An aspartate in a tight turn between two strands stands out at this site, with more acidic side chains beside it and a patch of aromatic and aliphatic residues nearby. The target is a DUF1934 domain-containing protein from Lactobacillaceae, and the binder is an antibody Fv. All structures and effects on binding here come from a model's assessment of the predicted interface, with nothing measured.

Target sequence: MSATNNERPVSVKLQTTIHQDGDKETFTFTETGTLVEMNGTAYLRYTEHQAGFETPVTFKVRPNGEVSLKRSGESATHLRFMADQTIPTRYTTAQGSMLLDVQTTTLSANVADSFDSGIVEIAYSLLTGETILGDYTLRLEFNVN

Starting design: VH: EVQLQQSGPVLVKPGASVKISCKASGYTFTSYTMHWVRQSNGKSLEWIGRINTDSGSASYKHNFKDKASLTVDKSSSTAYMELHSLTSEDSAVYYCARGNFDYWGQGTTLTVSS VL: QAVVTQESALTTSPGETVTLTCRSSTGAFTYDERVNWVQEKPDHLFTGLIAGRTNRLPGVPARFSGSLIGDKAALTITGAQTEDEAIYFCALKGLIDNVFGGGTKLTVL

Predicted complex (target, then binder):
Amino acid sequence: MSATNNERPVSVKLQTTIHQDGDKETFTFTETGTLVEMNGTAYLRYTEHQAGFETPVTFKVRPNGEVSLKRSGESATHLRFMADQTIPTRYTTAQGSMLLDVQTTTLSANVADSFDSGIVEIAYSLLTGETILGDYTLRLEFNVN
Amino acid sequence: EVQLQQSGPVLVKPGASVKISCKASGYTFTSYTMHWVRQSNGKSLEWIGRINTDSGSASYKHNFKDKASLTVDKSSSTAYMELHSLTSEDSAVYYCARGNFDYWGQGTTLTVSS
Amino acid sequence: QAVVTQESALTTSPGETVTLTCRSSTGAFTYDERVNWVQEKPDHLFTGLIAGRTNRLPGVPARFSGSLIGDKAALTITGAQTEDEAIYFCALKGLIDNVFGGGTKLTVL
């Protein structure tokens, strides 16, 4: 039985494609971090690096199929995804908090029983009220080293 | 060739309303958002708002929400901005710009003078 | 609410590399915030150069590139030409709002 914290080194590749205003942009992060399994939930913790900025990320895959992505930083975000559902999320700016709706169109989470690897694919939209702010596809792949 | 052709210059008195047109050609009009921007004193740019050209849903910068109204006519590939309750501070050059700010109209000069 | 700050003026010479910068008062650029670069030439001739921070728009010369440097967005002109003399605006595209910088006048002597 593993002794302490059950942390394993992990490689993470996250790719997000954004469609907004007739525009398309793809962001890719390839990082290393730690994986922890707790009660069937996979927790991935890693830091995104972009031009000298570091953003701590927690990516969570629950046994009930819920997935969450939390970025902690100056513009903290916490996106929650569940197939065919719209979930409000808090978006914090310098002027305060606002609620955005995360509308999940499709969600596929394939995590190995050993938690050694996984692929999560999500298509979603961000909304304020009835207004679509953008459409997104997200693919996260992880492999324990 | 992508082109955005705006209506001509306008001279009006304070309190009037005006409607500026932006006719698009050379691309699929409904595939891109249309933005509206103004340039005051020949330098500074202010974003006014945008309209989804397929749905007609518009959103505005807070300080323009009571000043501007955006509409589209899909059959003529034309976007419109109506400006209300004009004051001399609204005198500027007004532009339409396609979604990723790649193509701009030639500008419409609005002069509000008593 | 965001204030977008650019150099007011820069001078370069033909063949030199020059970098224009763009900084947001709300801090580092996030997933939700993208930066576009726009060129204004005389008589209000506006043309897009860069979308989504780094993507050169079709027809834009290869000497133009967009990047992030620290907490700033950057437009780099590698091998500036005399026709690059213009005013350059960055536009911060947020989730809801867009904000333009004050513009940088680039002189090529």

Numbering runs sequentially along each chain, without an antibody numbering scheme. Each round is compared with the baseline, the best design so far.

## Round 1: light-chain 93

Light-chain K93R, in CDR-L3, ranks about level with the baseline. Lysine forms a salt bridge with target Asp21, and arginine keeps it, so either positive side chain appears adequate. The baseline keeps its lysine.

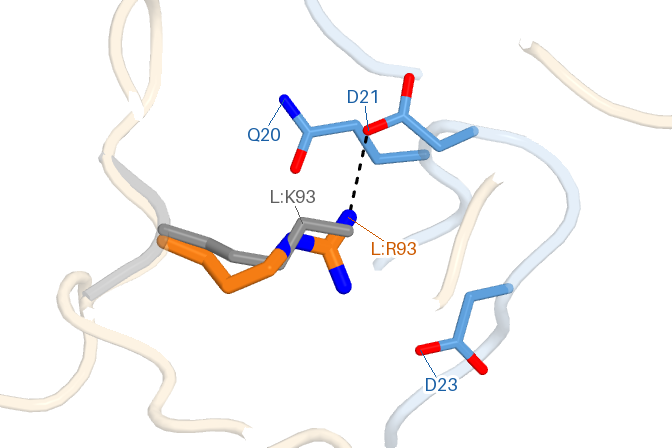
Light-chain K93R with target Gln20, Asp21 and Asp23; close-ups show the old side chain in gray, the new one in orange and target residues in blue. Each close-up shows one of several predicted models, with close polar atoms joined by dashes; the text follows the consensus of the predictions, so the two can differ.

## Round 2: heavy-chain 99

Heavy-chain G99K, in CDR-H3, is predicted to bind worse. Glycine only grazes target Asp21, and lysine does no more, so the added charge finds no partner. The contacts do not explain the drop. Glycine stays.

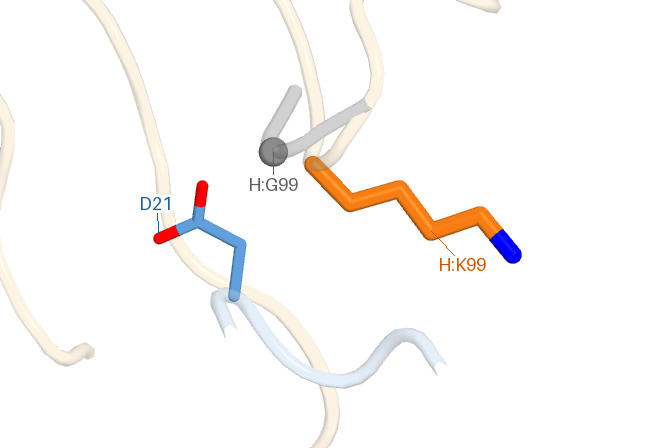
Heavy-chain G99K with target Asp21.

## Round 3: heavy-chain 33 and light-chain 28

Heavy-chain T33A with light-chain A28P ranks higher. In CDR-H1, threonine's hydrogen bond to target Asp21 gives way to a backbone-to-backbone bond from alanine, and heavy-chain Arg50 now rests against that aspartate. In CDR-L1, proline keeps alanine's contact with target Phe53, while the backbone of light-chain Phe29 bonds to target Gln50.

The smaller side chain may let the turn sit closer, and proline may stiffen its loop, but their contributions cannot be separated. Both enter the baseline.

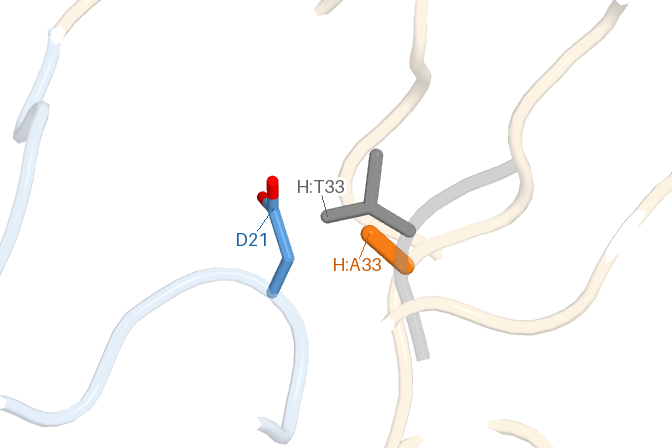
Heavy-chain T33A with target Asp21.

## Round 4: light-chain 31 and 52

Light-chain Y31F with G52R scores far below the baseline. Phenylalanine gives up tyrosine's hydrogen bond to target Tyr91, stays against Arg71 and reaches Ile18 and Phe27. In CDR-L2, arginine replaces a glycine that skims target Glu25 and forms a salt bridge with Asp23. However, light-chain Arg34 loses target Phe27, and heavy-chain Arg50 loses its packing against target Asp21. The new contacts may come at the expense of the existing fit. Neither substitution is kept.

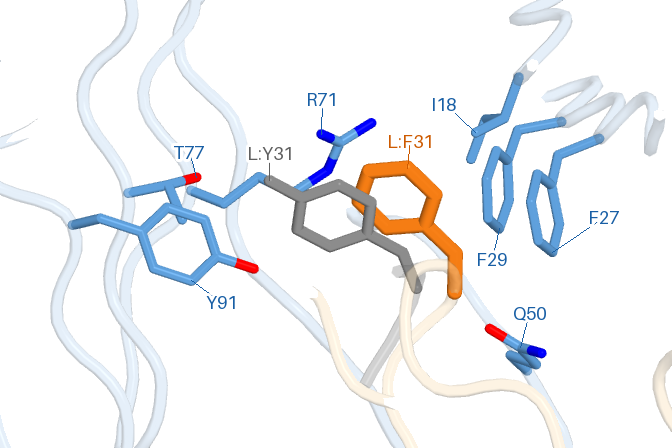
Light-chain Y31F with target Ile18, Phe27, Arg71 and Tyr91.

## Round 5: light-chain 31

Light-chain Y31I is more likely to bind, by the model. Tyrosine lies against target Arg71 and bonds to Tyr91, whereas isoleucine nestles among target Thr16, Ile18, Phe27 and Tyr136. A compact, branched side chain seems to suit this largely nonpolar patch. Light-chain Arg53 also trades its bond to target Gln50 for bonds to Glu25 and Thr26. Isoleucine joins the baseline.

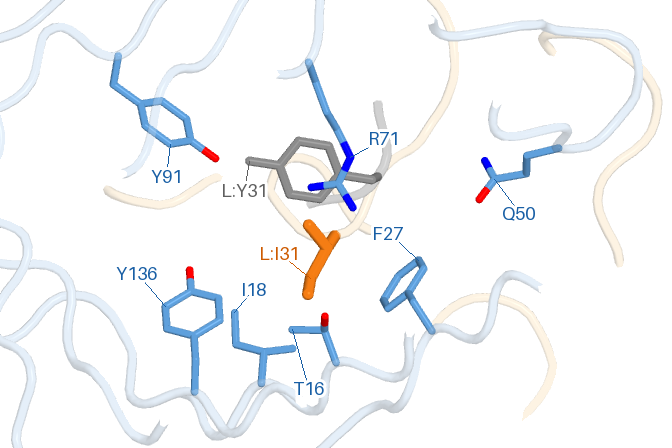
Light-chain Y31I with target Thr16, Ile18, Phe27, Arg71, Tyr91 and Tyr136.

## Round 6: light-chain 34 and 52

With light-chain R34F and G52V, the design ranks far lower. The original arginine, in CDR-L1, lies along target Ile18 and Phe27, hydrogen-bonds to Gln20 and pairs with Glu25. Phenylalanine can make neither polar interaction, and valine adds bulk where glycine sits near target Glu25. The model finds no reliable placement for this variant, so its contacts cannot be read. Both are discarded.

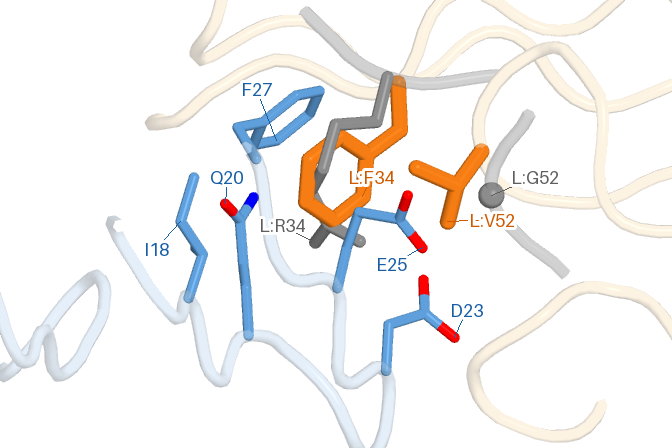
Light-chain R34F and G52V with target Ile18, Gln20, Glu25 and Phe27.

## Round 7: heavy-chain 99 and light-chain 52

Heavy-chain G99N with light-chain G52S is predicted to bind much worse. Asparagine only brushes target Asp21 and Asp23, while serine gains a hydrogen bond to Glu25. Meanwhile heavy-chain Ala33 loses its backbone bond to target Asp21, and heavy-chain Tyr32 leaves target Gly22. Either glycine may supply space or a backbone shape that the fit needs. Both glycines remain.

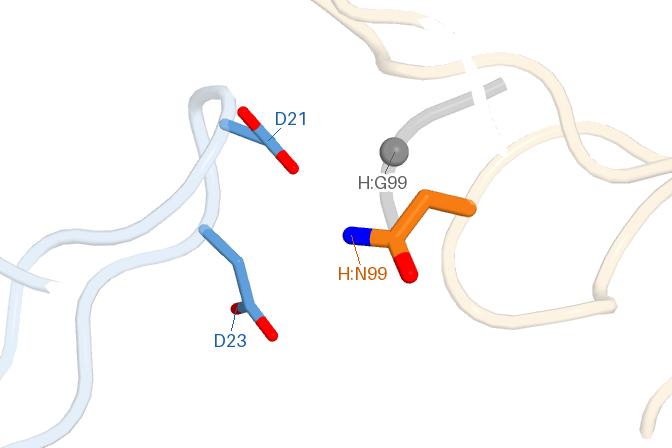
Heavy-chain G99N with target Asp21 and Asp23.

## Round 8: heavy-chain 31 and 35

Heavy-chain S31Q with H35Y, both in CDR-H1, scores below the baseline. Serine's faint contact with target Gly22 disappears with glutamine. Tyrosine preserves histidine's hydrogen bond to target Asp21 and adds packing, but light-chain Arg34 loses target Phe27. The larger ring might nudge the target, though neither substitution is tested alone. The baseline is unchanged.

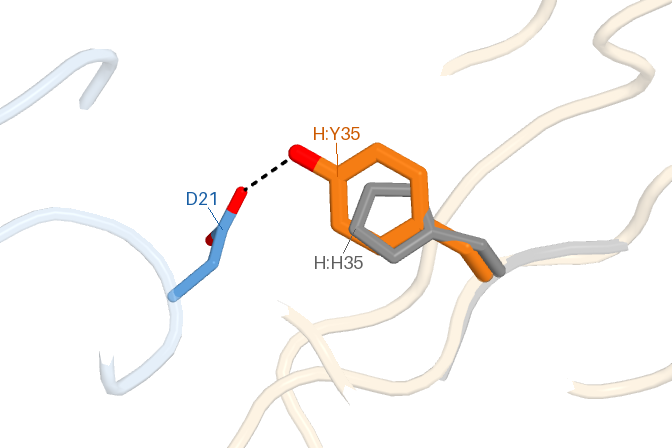
Heavy-chain H35Y with target Asp21.

## Round 9: heavy-chain 35 and light-chain 30

Pairing heavy-chain H35Y with light-chain T30I makes binding far less likely, by the model. Tyrosine again bonds to and presses on target Asp21. In CDR-L1, isoleucine reaches target Ser75, where threonine only grazed Phe27. Light-chain Ile31 loses target Thr16 and Ile18, suggesting a poor trade of central packing for peripheral contact. Neither carries forward.

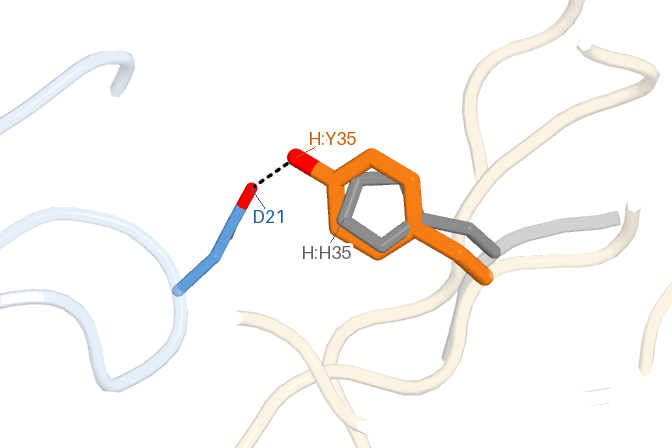
Heavy-chain H35Y with target Asp21.

## Round 10: heavy-chain 100

Heavy-chain N100R, in CDR-H3, ranks far lower. Asparagine rests against target Asp23, and arginine adds a salt bridge to it. Yet light-chain Ile31 and Arg34 both lose target Ile18, and light-chain Arg53 loses its backbone bond to target Glu25. Accommodating the long side chain may shift the light chain. Asparagine is retained.

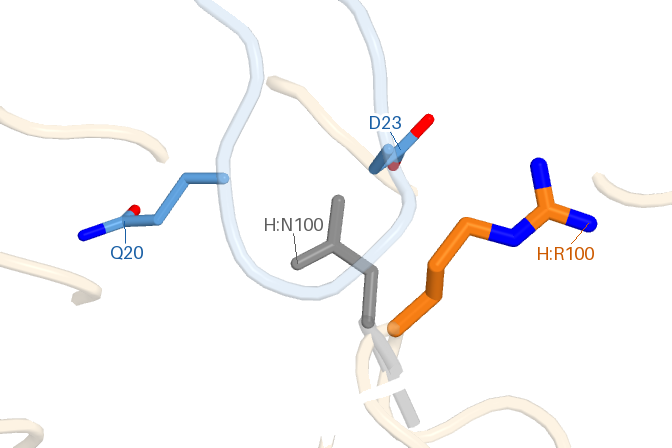
Heavy-chain N100R with target Gln20 and Asp23.

## Round 11: light-chain 30

The model predicts worse binding for light-chain T30W. Unlike threonine, tryptophan touches and hydrogen-bonds to target Ser75. Light-chain Ile31 again loses target Thr16 and Ile18, and light-chain Arg34 loses its salt bridge to target Glu25. As with isoleucine here, extra bulk seems to pull the neighboring residue off its patch. Threonine stays.

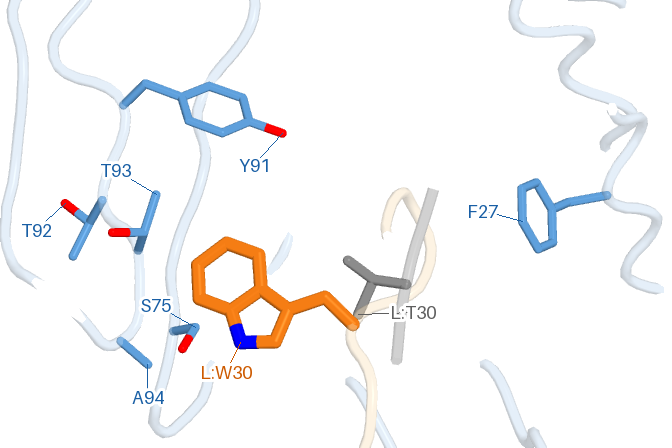
Light-chain T30W with target Phe27, Ser75 and Tyr91.

## Round 12: heavy-chain 32

Heavy-chain Y32R, in CDR-H1, scores below the baseline. Arginine keeps tyrosine's contact with target Gly22 and adds a salt bridge to Asp23. The light chain loses the same contacts with target Ile18 and Glu25 as in round 10, and they apparently matter more than the new charge pair. The substitution is dropped.

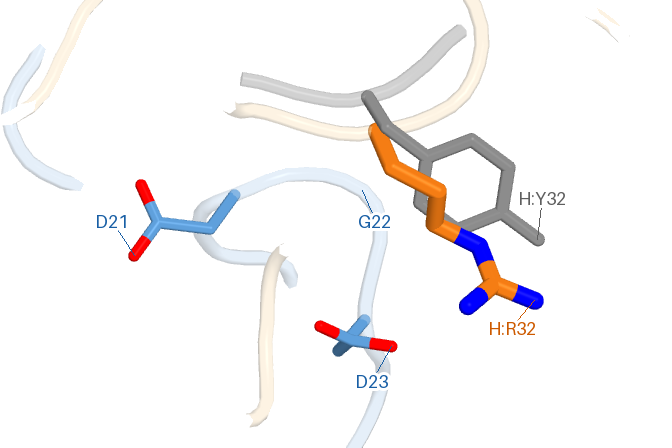
Heavy-chain Y32R with target Asp21, Gly22 and Asp23.

## Round 13: light-chain 53

Light-chain R53K, in CDR-L2, is less likely to bind, by the model. Arginine pairs with target Glu25, bonds to the Thr26 backbone and lies against Phe27. Lysine only skims target Phe27 and Gln50. Charge alone therefore seems insufficient, and arginine's flat, hydrogen-bonding tip is probably what fits. Arginine remains.

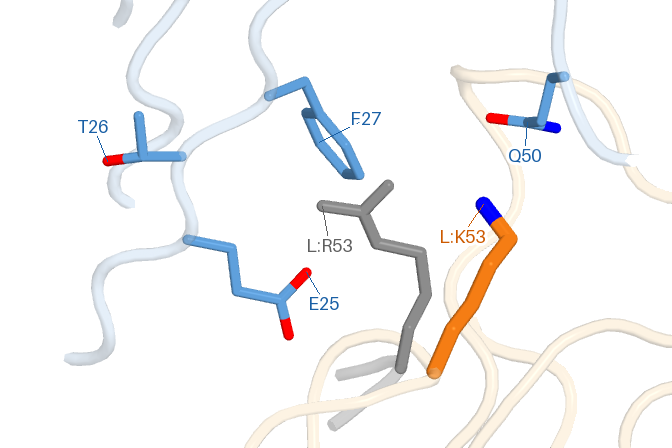
Light-chain R53K with target Glu25, Thr26, Phe27 and Gln50.

## Round 14: heavy-chain 50 and light-chain 31

Heavy-chain R50N with light-chain I31F ranks lower. In CDR-H2, asparagine replaces arginine's salt bridge and packing at target Asp21 with a neutral hydrogen bond. Phenylalanine leaves isoleucine's nonpolar patch for target Arg71. Either loss could account for the result, and neither substitution is adopted.

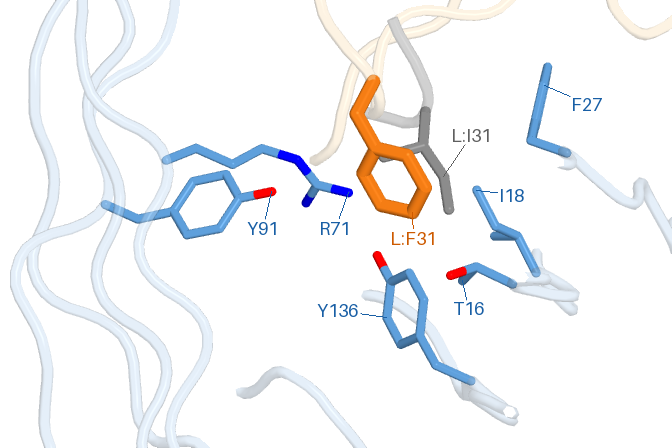
Light-chain I31F with target Thr16, Ile18, Phe27, Arg71 and Tyr136.

## Round 15: light-chain 31 and 94

Light-chain I31Y with G94A is predicted to bind worse. The restored tyrosine lies against target Phe29 and Arg71, abandoning isoleucine's contacts, consistent with round 5. In CDR-L3, alanine loses glycine's backbone bond to target Gln20 and may add to the cost. The baseline stands.

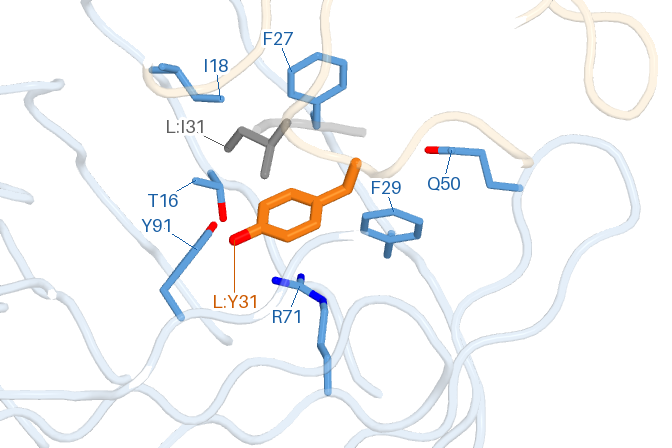
Light-chain I31Y with target Thr16, Ile18, Phe27, Phe29 and Arg71.

## Round 16: light-chain 32

Light-chain D32N, in CDR-L1, scores above the baseline. Asparagine keeps aspartate's packing against target Tyr91 but moves its hydrogen bond from that residue to Tyr136. Along the same loop, light-chain Ser25 gains a bond to target Gln95, and light-chain Thr26 engages target Thr93 and Ala94. A neutral amide probably sits more easily among these aromatic rings than a charge does. Asparagine enters the baseline.

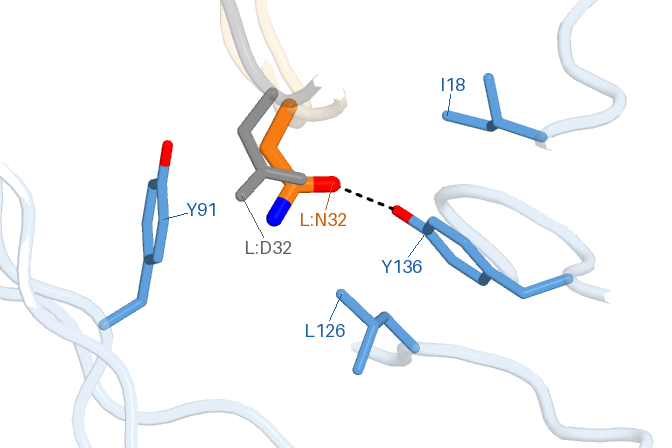
Light-chain D32N with target Ile18, Tyr91, Leu126 and Tyr136.

## What the predictions favor

The best design carries heavy-chain T33A and light-chain A28P, Y31I and D32N. It ranks far above the start, with a confidently modelled interface.

Final design: VH: EVQLQQSGPVLVKPGASVKISCKASGYTFTSYAMHWVRQSNGKSLEWIGRINTDSGSASYKHNFKDKASLTVDKSSSTAYMELHSLTSEDSAVYYCARGNFDYWGQGTTLTVSS VL: QAVVTQESALTTSPGETVTLTCRSSTGPFTINERVNWVQEKPDHLFTGLIAGRTNRLPGVPARFSGSLIGDKAALTITGAQTEDEAIYFCALKGLIDNVFGGGTKLTVL

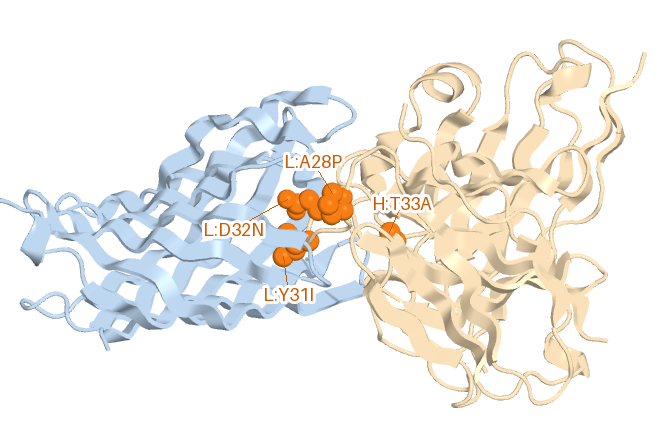
The whole final complex, with the target in pale blue, the binder in pale orange and side chains that differ from the start as orange spheres.

At target Asp21, the predictions favor the backbone bond from small heavy-chain Ala33, a hydrogen bond from heavy-chain His35 and the charge of heavy-chain Arg50. Around target Glu25 and Phe27, they favor light-chain Arg34 and Arg53, which combine charge, hydrogen bonding and packing.

The patch around target Ile18 and Tyr136 prefers branched, aliphatic light-chain Ile31, with neutral Asn32 next to it. Light-chain Pro28 meets target Phe53, and light-chain Leu95 and Ile96 cover target Met98, Leu126 and Leu133, though those two binder positions are never varied.

The predictions argue against an aromatic ring at light-chain 31, bulk at light-chain 30 and new heavy-chain arginines reaching for target Asp23. Replacing heavy-chain Gly99 also fares poorly, as do changes to heavy-chain His35 and light-chain Gly52, though the latter two are tested only in pairs. Above all, avoid new contacts that cost the light chain its hold on target Ile18 and Glu25.